# Editing a minibinder against spermidine N(1)-acetyltransferase

Target, spermidine N(1)-acetyltransferase: MKNQLSLRALERGDLRFIHNLNNNRNIMSYWFEEPYESFDELEELYNKHIHDNAERRFVVENDDKELVGLVELIEINYIHRSAEFQIIITPDHQGKGFARTLINKALDYSFTILNLHKIYLHVAIDNEKAVHLYESCGFVEEGHLVQEFFINGRYRDVKRMYILQNDYLSKSE

Starting binder: SDEEDAYYAGLSPEEKQAVIRQFLEGYRNILAYLARRAAAAGDSGEAVAQQQRAVRERFRVWLEQVRRVLQ

A model of the two together, with the target as the first chain:
């Protein structure tokens, strides 16, 4: 029973955790449309976006109630039944095999709770570990975006990957 | 949303029905998946029934919202 992860909705009390995640990174989140430097700015963004149905954010807890990461579904389109997926795992919890479990829980929510048709994501093509991880979870490349991300002083090409509801729901598990 | 409402208002009756059919197909596939997953895990009949009731309730809520836009 160790290493069980649970998702719960992001709450105001989690904003210090979110702020700390952002200290050395640019978060590409729809309700965080621009970089921020202060906790007060993060609270204002949370208040502005808390009722936005195009976004869902979950914090990830382990058995000890430690915050392990963040799951985001953004650009949720209820007409076409699609959404963009993002995950962030804290440095202290990386490399422990949690990412696959977290991805599968997010896919299960997206496909069985929200009844979405398609989940897609973006990943730098030179992040080979993440690409292989997403492939192992059933994601398939559908596009190559030239110089899409500016990261650490240079432009990176990006792979767009997707998974469909019917492929997820037809697995024999 | 206003964007969703505008999209639905532009659909023909046949297109509106196709939207509902597509959502119903997803719903049916979810129920079948949950039944297979529960059987593989040996889950109790009560636990399975509760899970399926939650899925059906979310479908009813969605359908009511869509019906308001389509009428």
């Amino acid at each position: 029973m160790k290493n069980q992860l649970s998702l719960r909705a992001l709450e105001r009390g989690d904003l210090r955790f979110i702020h700390n995640l952002n200290n050395n990174r640019n978060i590409m989140s729809y309700w965080f449309e621009e970089p921020y430097e202060s906790f007060d700015e993060l609270e204002e963004l949370y208040n502005k976006h808390i009722h936005d149905n195009a976004e869902r954010r979950f914090v990830v807890e382990n058995d000890d109630k430690e915050l392990v990461g963040l799951v985001e579904l953004i650009e949720i389109n209820y007409i076409h039944r699609s959404a963009e997926f993002q995950i962030i795992i804290t440095p202290d919890h990386q490399g422990k095999g949690f990412a696959r479990t977290l991805i599968n829980k997010a896919l299960d929510y997206s496909f069985t709770i929200l009844n979405l048709h398609k989940i897609y994501l973006h990943v730098a093509i030179d992040n080979e570990k993440a690409v292989h991880l997403y492939e192992s979870c059933g994601f398939v490349e559908e596009g190559h975006l030239v110089q899409e991300f500016f990261i650490n002083g240079r432009y990176r090409d990006v792979k767009r990957m997707y998974i469909l509801q019917n492929d997820y729901l037809s697995k024999s598990e | 949303s206003d964007e969703e409402d505008a999209y639905y208002a532009g659909l023909s009756p046949e297109e509106k029905q196709a939207v509902i059919r597509q959502f119903l197909e997803g719903y049916r596939n979810i129920l079948a998946y949950l039944a297979r997953r529960a059987a593989a895990a040996g889950d109790s009949g009560e636990a399975v029934a509760q899970q399926q009731r939650a899925v059906r309730e979310r479908f009813r809520v969605w359908l009511e919202q869509v019906r308001r836009v389509l009428q």

The site combined target loops around Ile79 and Asn115 with a helical surface including Asp108, Phe111, Thr112, Ile113 and Leu169. The binder had three helices and 71 residues, so all higher residue numbers belong to the target. Every structure, gain, loss and neutral result here was computed rather than measured.

## Y8I/F23L/I30M/R58K

Binder Tyr8 grazed Tyr78 and Ile79, Phe23 lay against Asn115, and Ile30 covered Phe111, Thr112 and Asn115. Arg58 hydrogen-bonded to the Ile113 backbone. The variant gave a predicted loss against the start. Ile8, Leu23 and Met30 all made contact, but Lys58 disengaged, a possible cause that was not isolated.

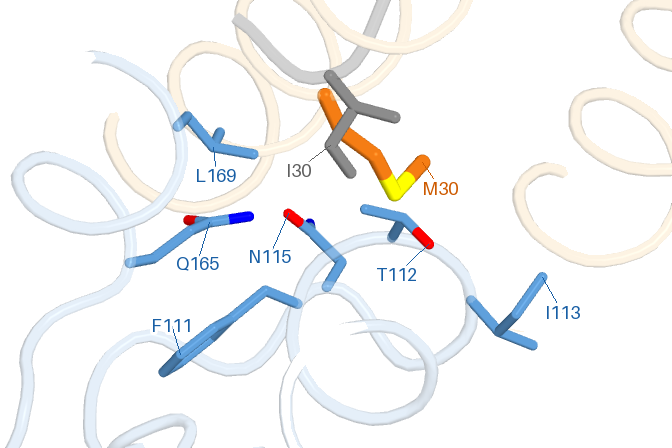
I30M near target Phe111, Thr112 and Asn115, with the old side chain gray, the new one orange and target residues blue. These views use one predicted model apiece and draw its polar contacts as dashes; some don't hold up in repeat predictions, and the text doesn't count them.

## E4D/Y7F/V48S

In the binder's first helix, Glu4 touched Ile79, and Tyr7 touched Ile79 and His80. Val48 had no stable partner. A predicted loss followed. The shorter Asp4 lost contact and Phe7 kept only Ile79, suggesting a looser hold on this loop.

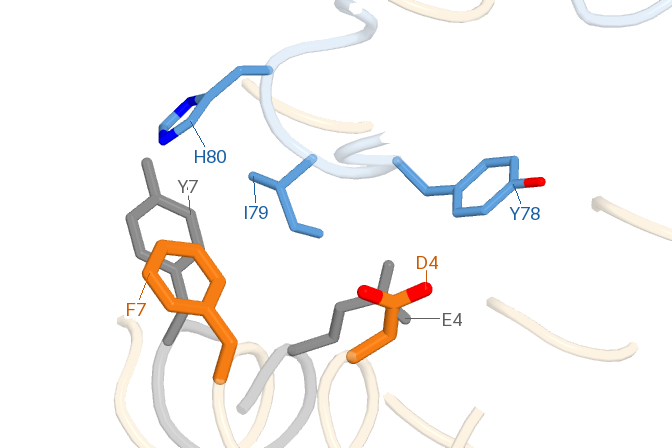
E4D/Y7F beside target Tyr78, Ile79 and His80.

## Y8F

This edit removed the hydroxyl from binder Tyr8, which only brushed Tyr78 and Ile79. It brought a predicted gain and became the running best. Phe8 settled against Ile79, whose aliphatic side chain probably suited a wholly nonpolar ring. Elsewhere, binder Gln51 gained hydrogen bonds to Asp108 and Thr112, and Val55 met Thr112.

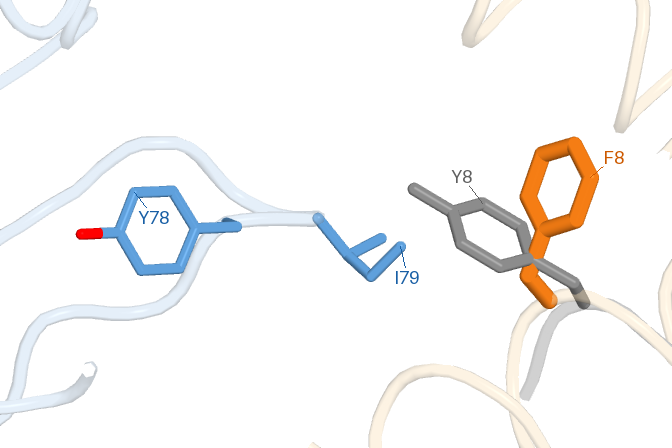
Y8F beside target Tyr78 and Ile79.

## F8W/Y27Q/Y33W/A54L

Binder Phe8 touched Ile79, Tyr27 touched Asn115, and Ala54 grazed Ile113. Tyr33 hydrogen-bonded to Asp108 and lay across Thr112, Tyr168 and Leu169. The result was a predicted loss. Trp8 retained Ile79, but Trp33 gave up Asp108 and Tyr168 while bonding to Ser172. Binder Arg37 also lost its salt bridge to Asp108, so disruption around that carboxylate may have contributed.

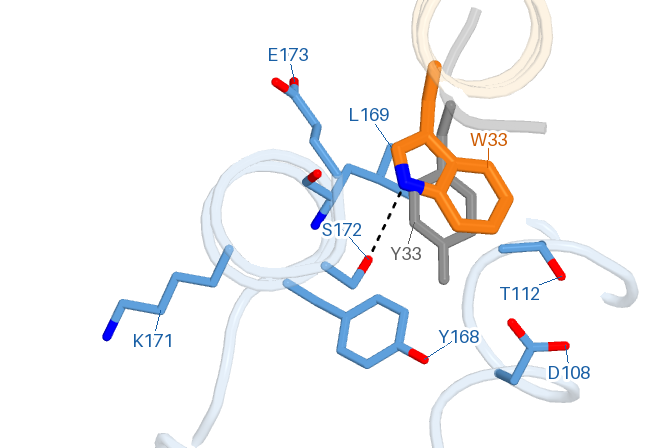
Y33W among target Asp108, Thr112, Tyr168, Leu169 and Ser172.

## Q22K/F23W/N29V/Y33M

Along the binder's second helix, Gln22 grazed Arg81, Phe23 contacted Arg81 and Asn115, and Asn29 and Tyr33 hydrogen-bonded to Asn166 and Asp108, respectively. The predicted loss was large. Trp23 added contact with Tyr78, but Val29 lost its hydrogen bond and Met33 kept only Leu169. Placing positive Lys22 near Arg81 may have added to the cost.

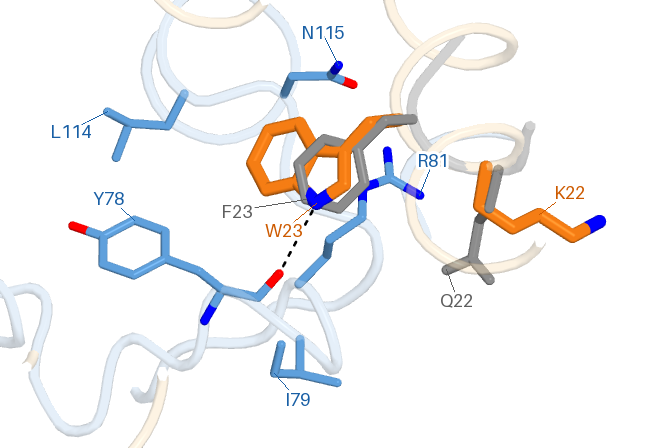
Q22K/F23W near target Tyr78, Arg81 and Asn115.

## F23I/I30L/A54M/V55M

Binder Phe23 and Ile30 both touched Asn115, Val55 rested on Thr112 and Ile113, and Ala54 skimmed Ile113. Together the edits produced a large predicted loss. Ile23 retained only Arg81, Leu30 only Thr112, and Met55 only Ile113. All the replacements were hydrophobic, so shape apparently mattered too.

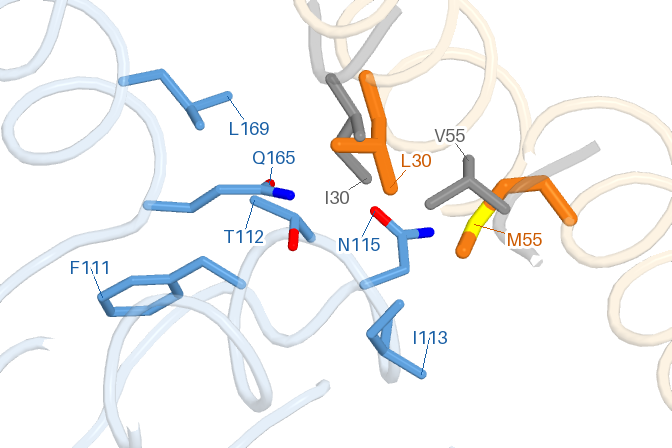
I30L/V55M near target Phe111, Thr112, Ile113 and Asn115.

## Y33I/R58Y/R60K

Binder Tyr33 spanned Asp108, Thr112, Tyr168 and Leu169, Arg58 held Ile113, and Arg60 had no lasting contact. A predicted gain made this the running best. Ile33 kept only Leu169, but Tyr58 lay against both Ile113 and Leu114, plausibly a better match for these nonpolar residues. Binder Glu4 and Asp5 also gained hydrogen bonds to Asn77 and Tyr78, respectively.

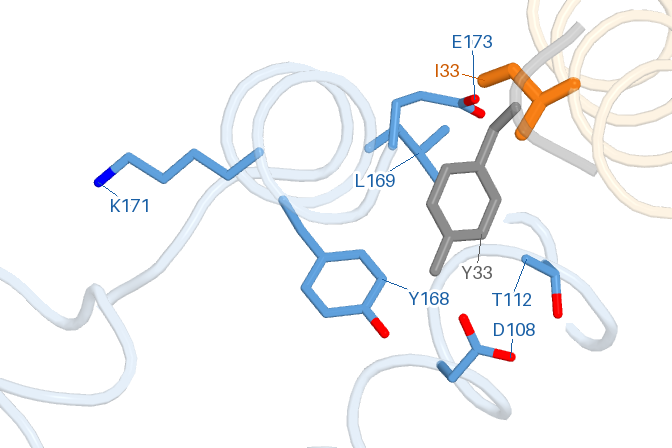
Y33I near target Asp108, Thr112, Tyr168 and Leu169.

## Q22K/F23K/R37K/Y58K

Lysines replaced binder Gln22 and Phe23 beside Arg81, Arg37 at its Asp108 salt bridge, and Tyr58 on Ile113 and Leu114. A large predicted loss resulted. The binder could not be placed reliably, leaving lost aromatic packing and repulsion from Arg81 as conjectures.

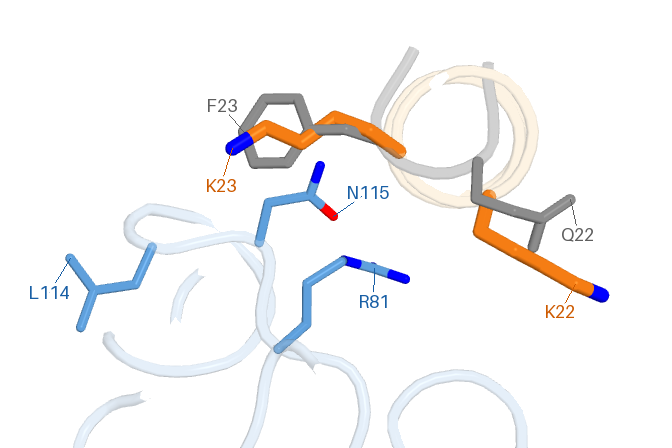
Q22K/F23K with target Arg81, Leu114 and Asn115.

## F8Y

Binder Phe8, resting on Ile79, regained its hydroxyl. This reversal caused a large predicted loss. Tyr8 kept Ile79 and even hydrogen-bonded to His80, but binder Glu4 let go of Asn77 and Tyr78. The new bond may have come at the expense of the first helix's fit.

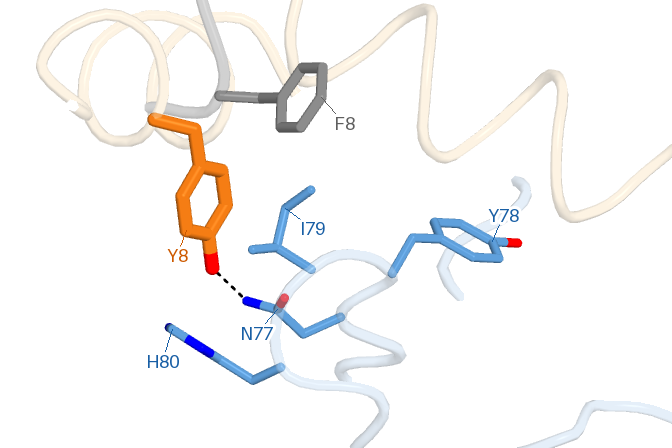
F8Y beside target Asn77, Tyr78, Ile79 and His80.

## Q22D/I33Y/V55A/F59M

Binder Gln22 barely reached Arg81, Ile33 touched Leu169, and Val55 touched Thr112 and Ile113. Phe59 had no stable partner. The variant was a predicted gain and was carried forward as the running best. Asp22 formed a salt bridge with Arg81, and the restored Tyr33 covered Thr112, Tyr168, Leu169 and Ser172. Charge pairing and broader packing probably outweighed Ala55's lighter contact, though no edit was tested alone.

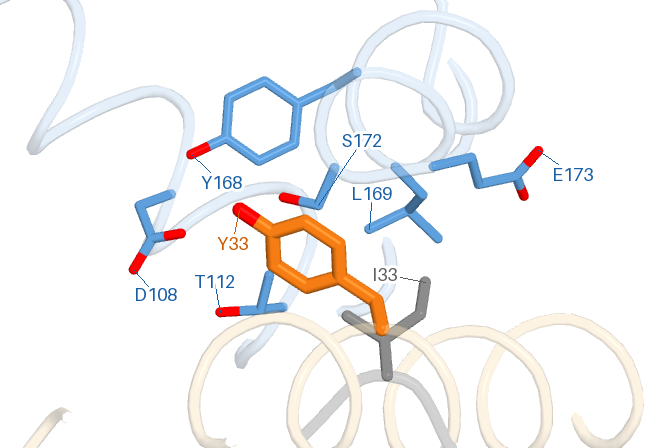
I33Y among target Thr112, Tyr168, Leu169 and Ser172.

## A55Y

Ala55, on the binder's third helix, lightly touched Thr112 and Ile113. Tyrosine there led to a large predicted loss. It found no steady partner, while binder Gln51 lost its hydrogen bonds and Tyr58 lost Leu114. The ring was probably too bulky to let the helix sit close.

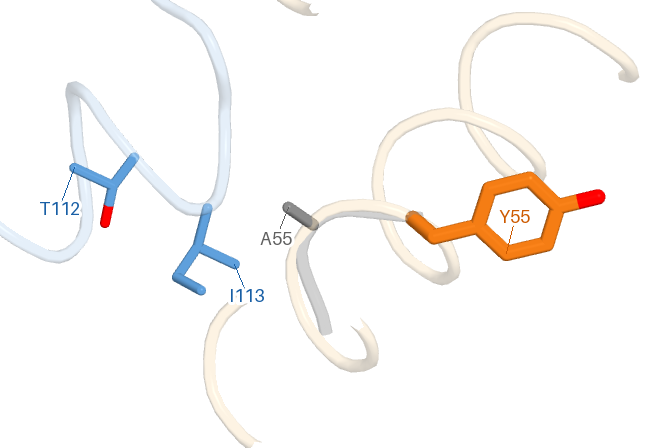
A55Y beside target Thr112 and Ile113.

## E4R/Y7Q/I30Y/R36N

Binder Glu4 bonded to Asn77 and Tyr78, Tyr7 covered Ile79 and His80, Ile30 sat on Phe111, Thr112 and Asn115, and Arg36 paired with Glu173. The predicted loss was large, and no dependable binding arrangement emerged. Disturbing both ends of the interface may have been responsible.

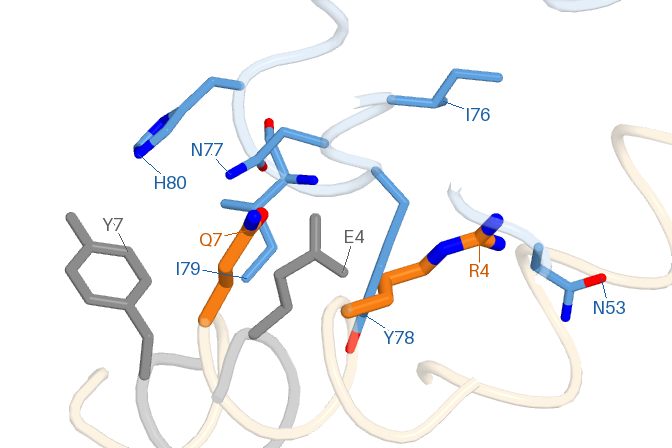
E4R/Y7Q overlaid on the earlier pose, near target Asn77, Tyr78, Ile79 and His80.

## F8E

A carboxylate replaced the binder ring that lay on Ile79, giving a predicted loss. Glu8 made no lasting contact, and binder Glu4 lost its hydrogen bonds to the loop. A charged group likely made a poor partner for isoleucine.

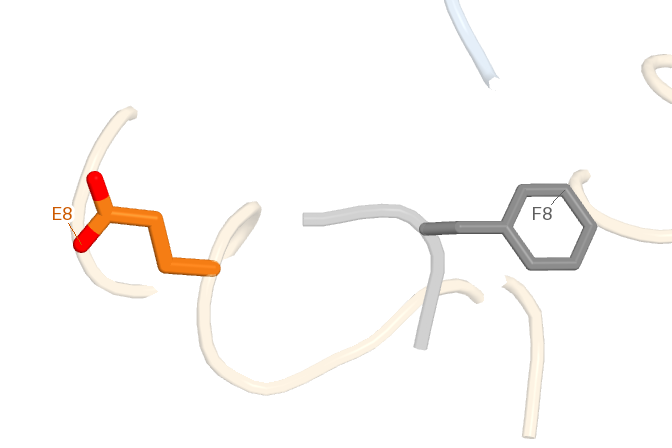
F8E with the old binder overlaid on the new pose and no target residue close enough to draw.

## D5S/I30S/Q51F

Binder Asp5 hydrogen-bonded to Tyr78, and Gln51 to Asp108 and Thr112, while Ile30 covered the Phe111 patch. The edits brought a large predicted loss. The binder shifted, Ser5 and Phe51 disengaged, and Ser30 only skimmed the surface. Lost hydrogen bonds and lost nonpolar bulk could both have contributed.

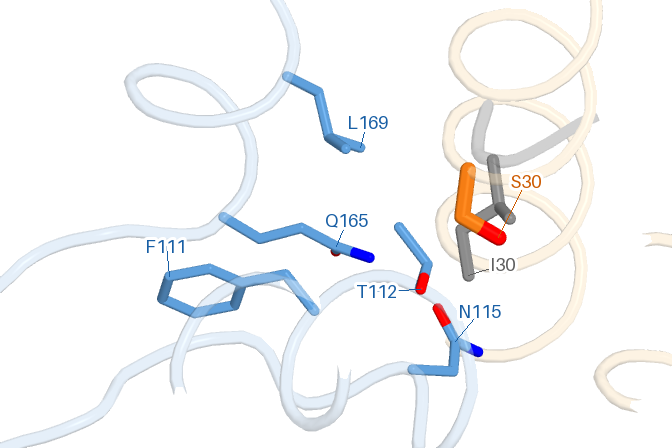
I30S near target Phe111, Thr112, Gln165 and Leu169.

## V19T

Binder Val19 leaned on Ile79. With threonine, the prediction was essentially unchanged, and the running best kept valine. Thr19 preserved the contact, probably because it has a similar branched shape.

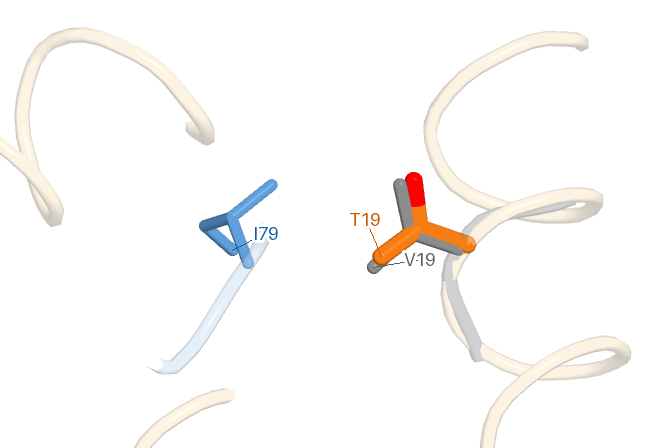
V19T beside target Ile79.

## D5R/Y58R/W62R

Binder Asp5 and Trp62 held Tyr78, while Tyr58 covered Ile113 and Leu114. Arginines at these positions gave a large predicted loss. Arg5 disengaged and Arg58 kept only Ile113. Arg62 reached Ile113 and Leu114 but approached target Arg56, suggesting charge repulsion on top of the lost Tyr78 contacts.

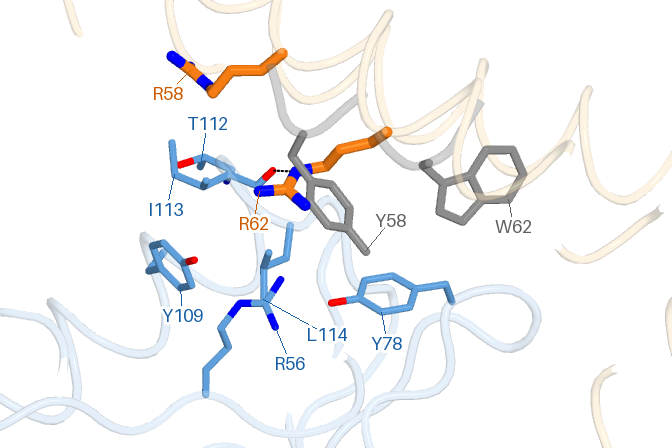
Y58R/W62R near target Arg56, Tyr78, Ile113 and Leu114.

## Y7W/G26S/R37D/Q51V

Binder Tyr7 touched Ile79 and His80, Gly26 grazed Arg81, Asn115 and Gln165, and Arg37 and Gln51 both engaged Asp108. The outcome was a large predicted loss, with no trustworthy placement from which to read contacts. Asp37 may have repelled Asp108, and valine could not replace glutamine's side-chain hydrogen bonds.

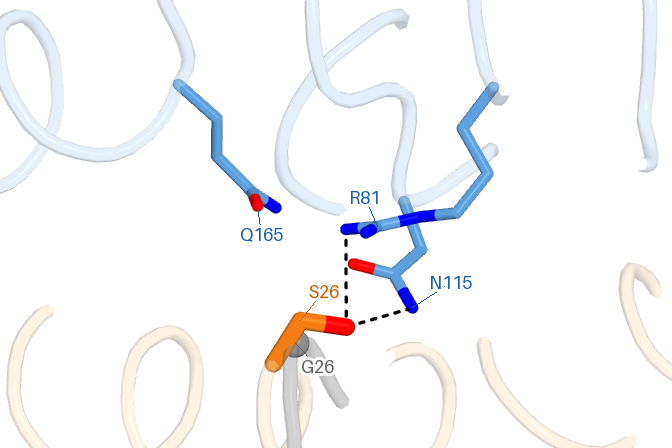
G26S with target Arg81, Asn115 and Gln165.

## The overall best design

The best design came from Y8F, then Y33I/R58Y/R60K, then Q22D/I33Y/V55A/F59M, which returned position 33 to tyrosine. It showed a large predicted gain over the start and a confidently modelled interface.

Final binder: SDEEDAYFAGLSPEEKQAVIRDFLEGYRNILAYLARRAAAAGDSGEAVAQQQRAAREYMKVWLEQVRRVLQ

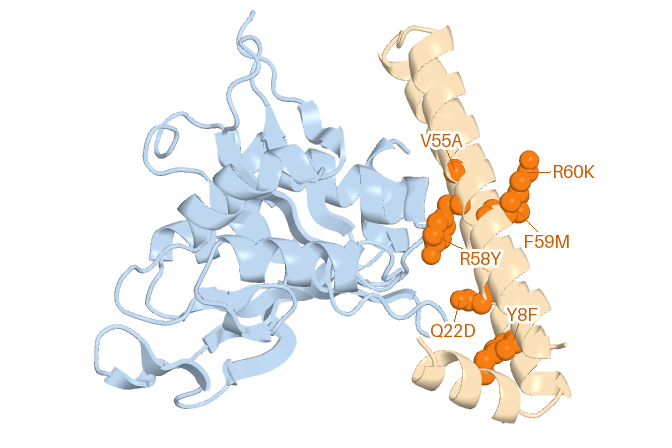
The final complex, with the target pale blue, the binder pale orange and side chains that differ from the start as orange spheres.

## What this target wants

At the target's Asn77–His80 loop, the predictions favored nonpolar packing around Ile79. Binder Phe8 had the clearest support, outperforming tyrosine and glutamate in single edits. Tyr7 and Val19 shared that surface, with threonine tolerated at 19, while Glu4, Asp5 and Trp62 supplied hydrogen bonds.

Elsewhere, mostly on the evidence of combined edits, they favored binder Phe23 against Asn115, branched Ile30 against Phe111, Tyr33 across Tyr168 and Leu169, and Tyr58 over Ile113 and Leu114. Complementary polar groups completed the interface: binder Asp22 for Arg81, Arg36 for Glu173, and Arg37 and Gln51 for Asp108.

The predictions argued against a bulky ring at binder position 55. Less directly, they also disfavored positive charges near target Arg56 or Arg81 and removing the partners of Asp108.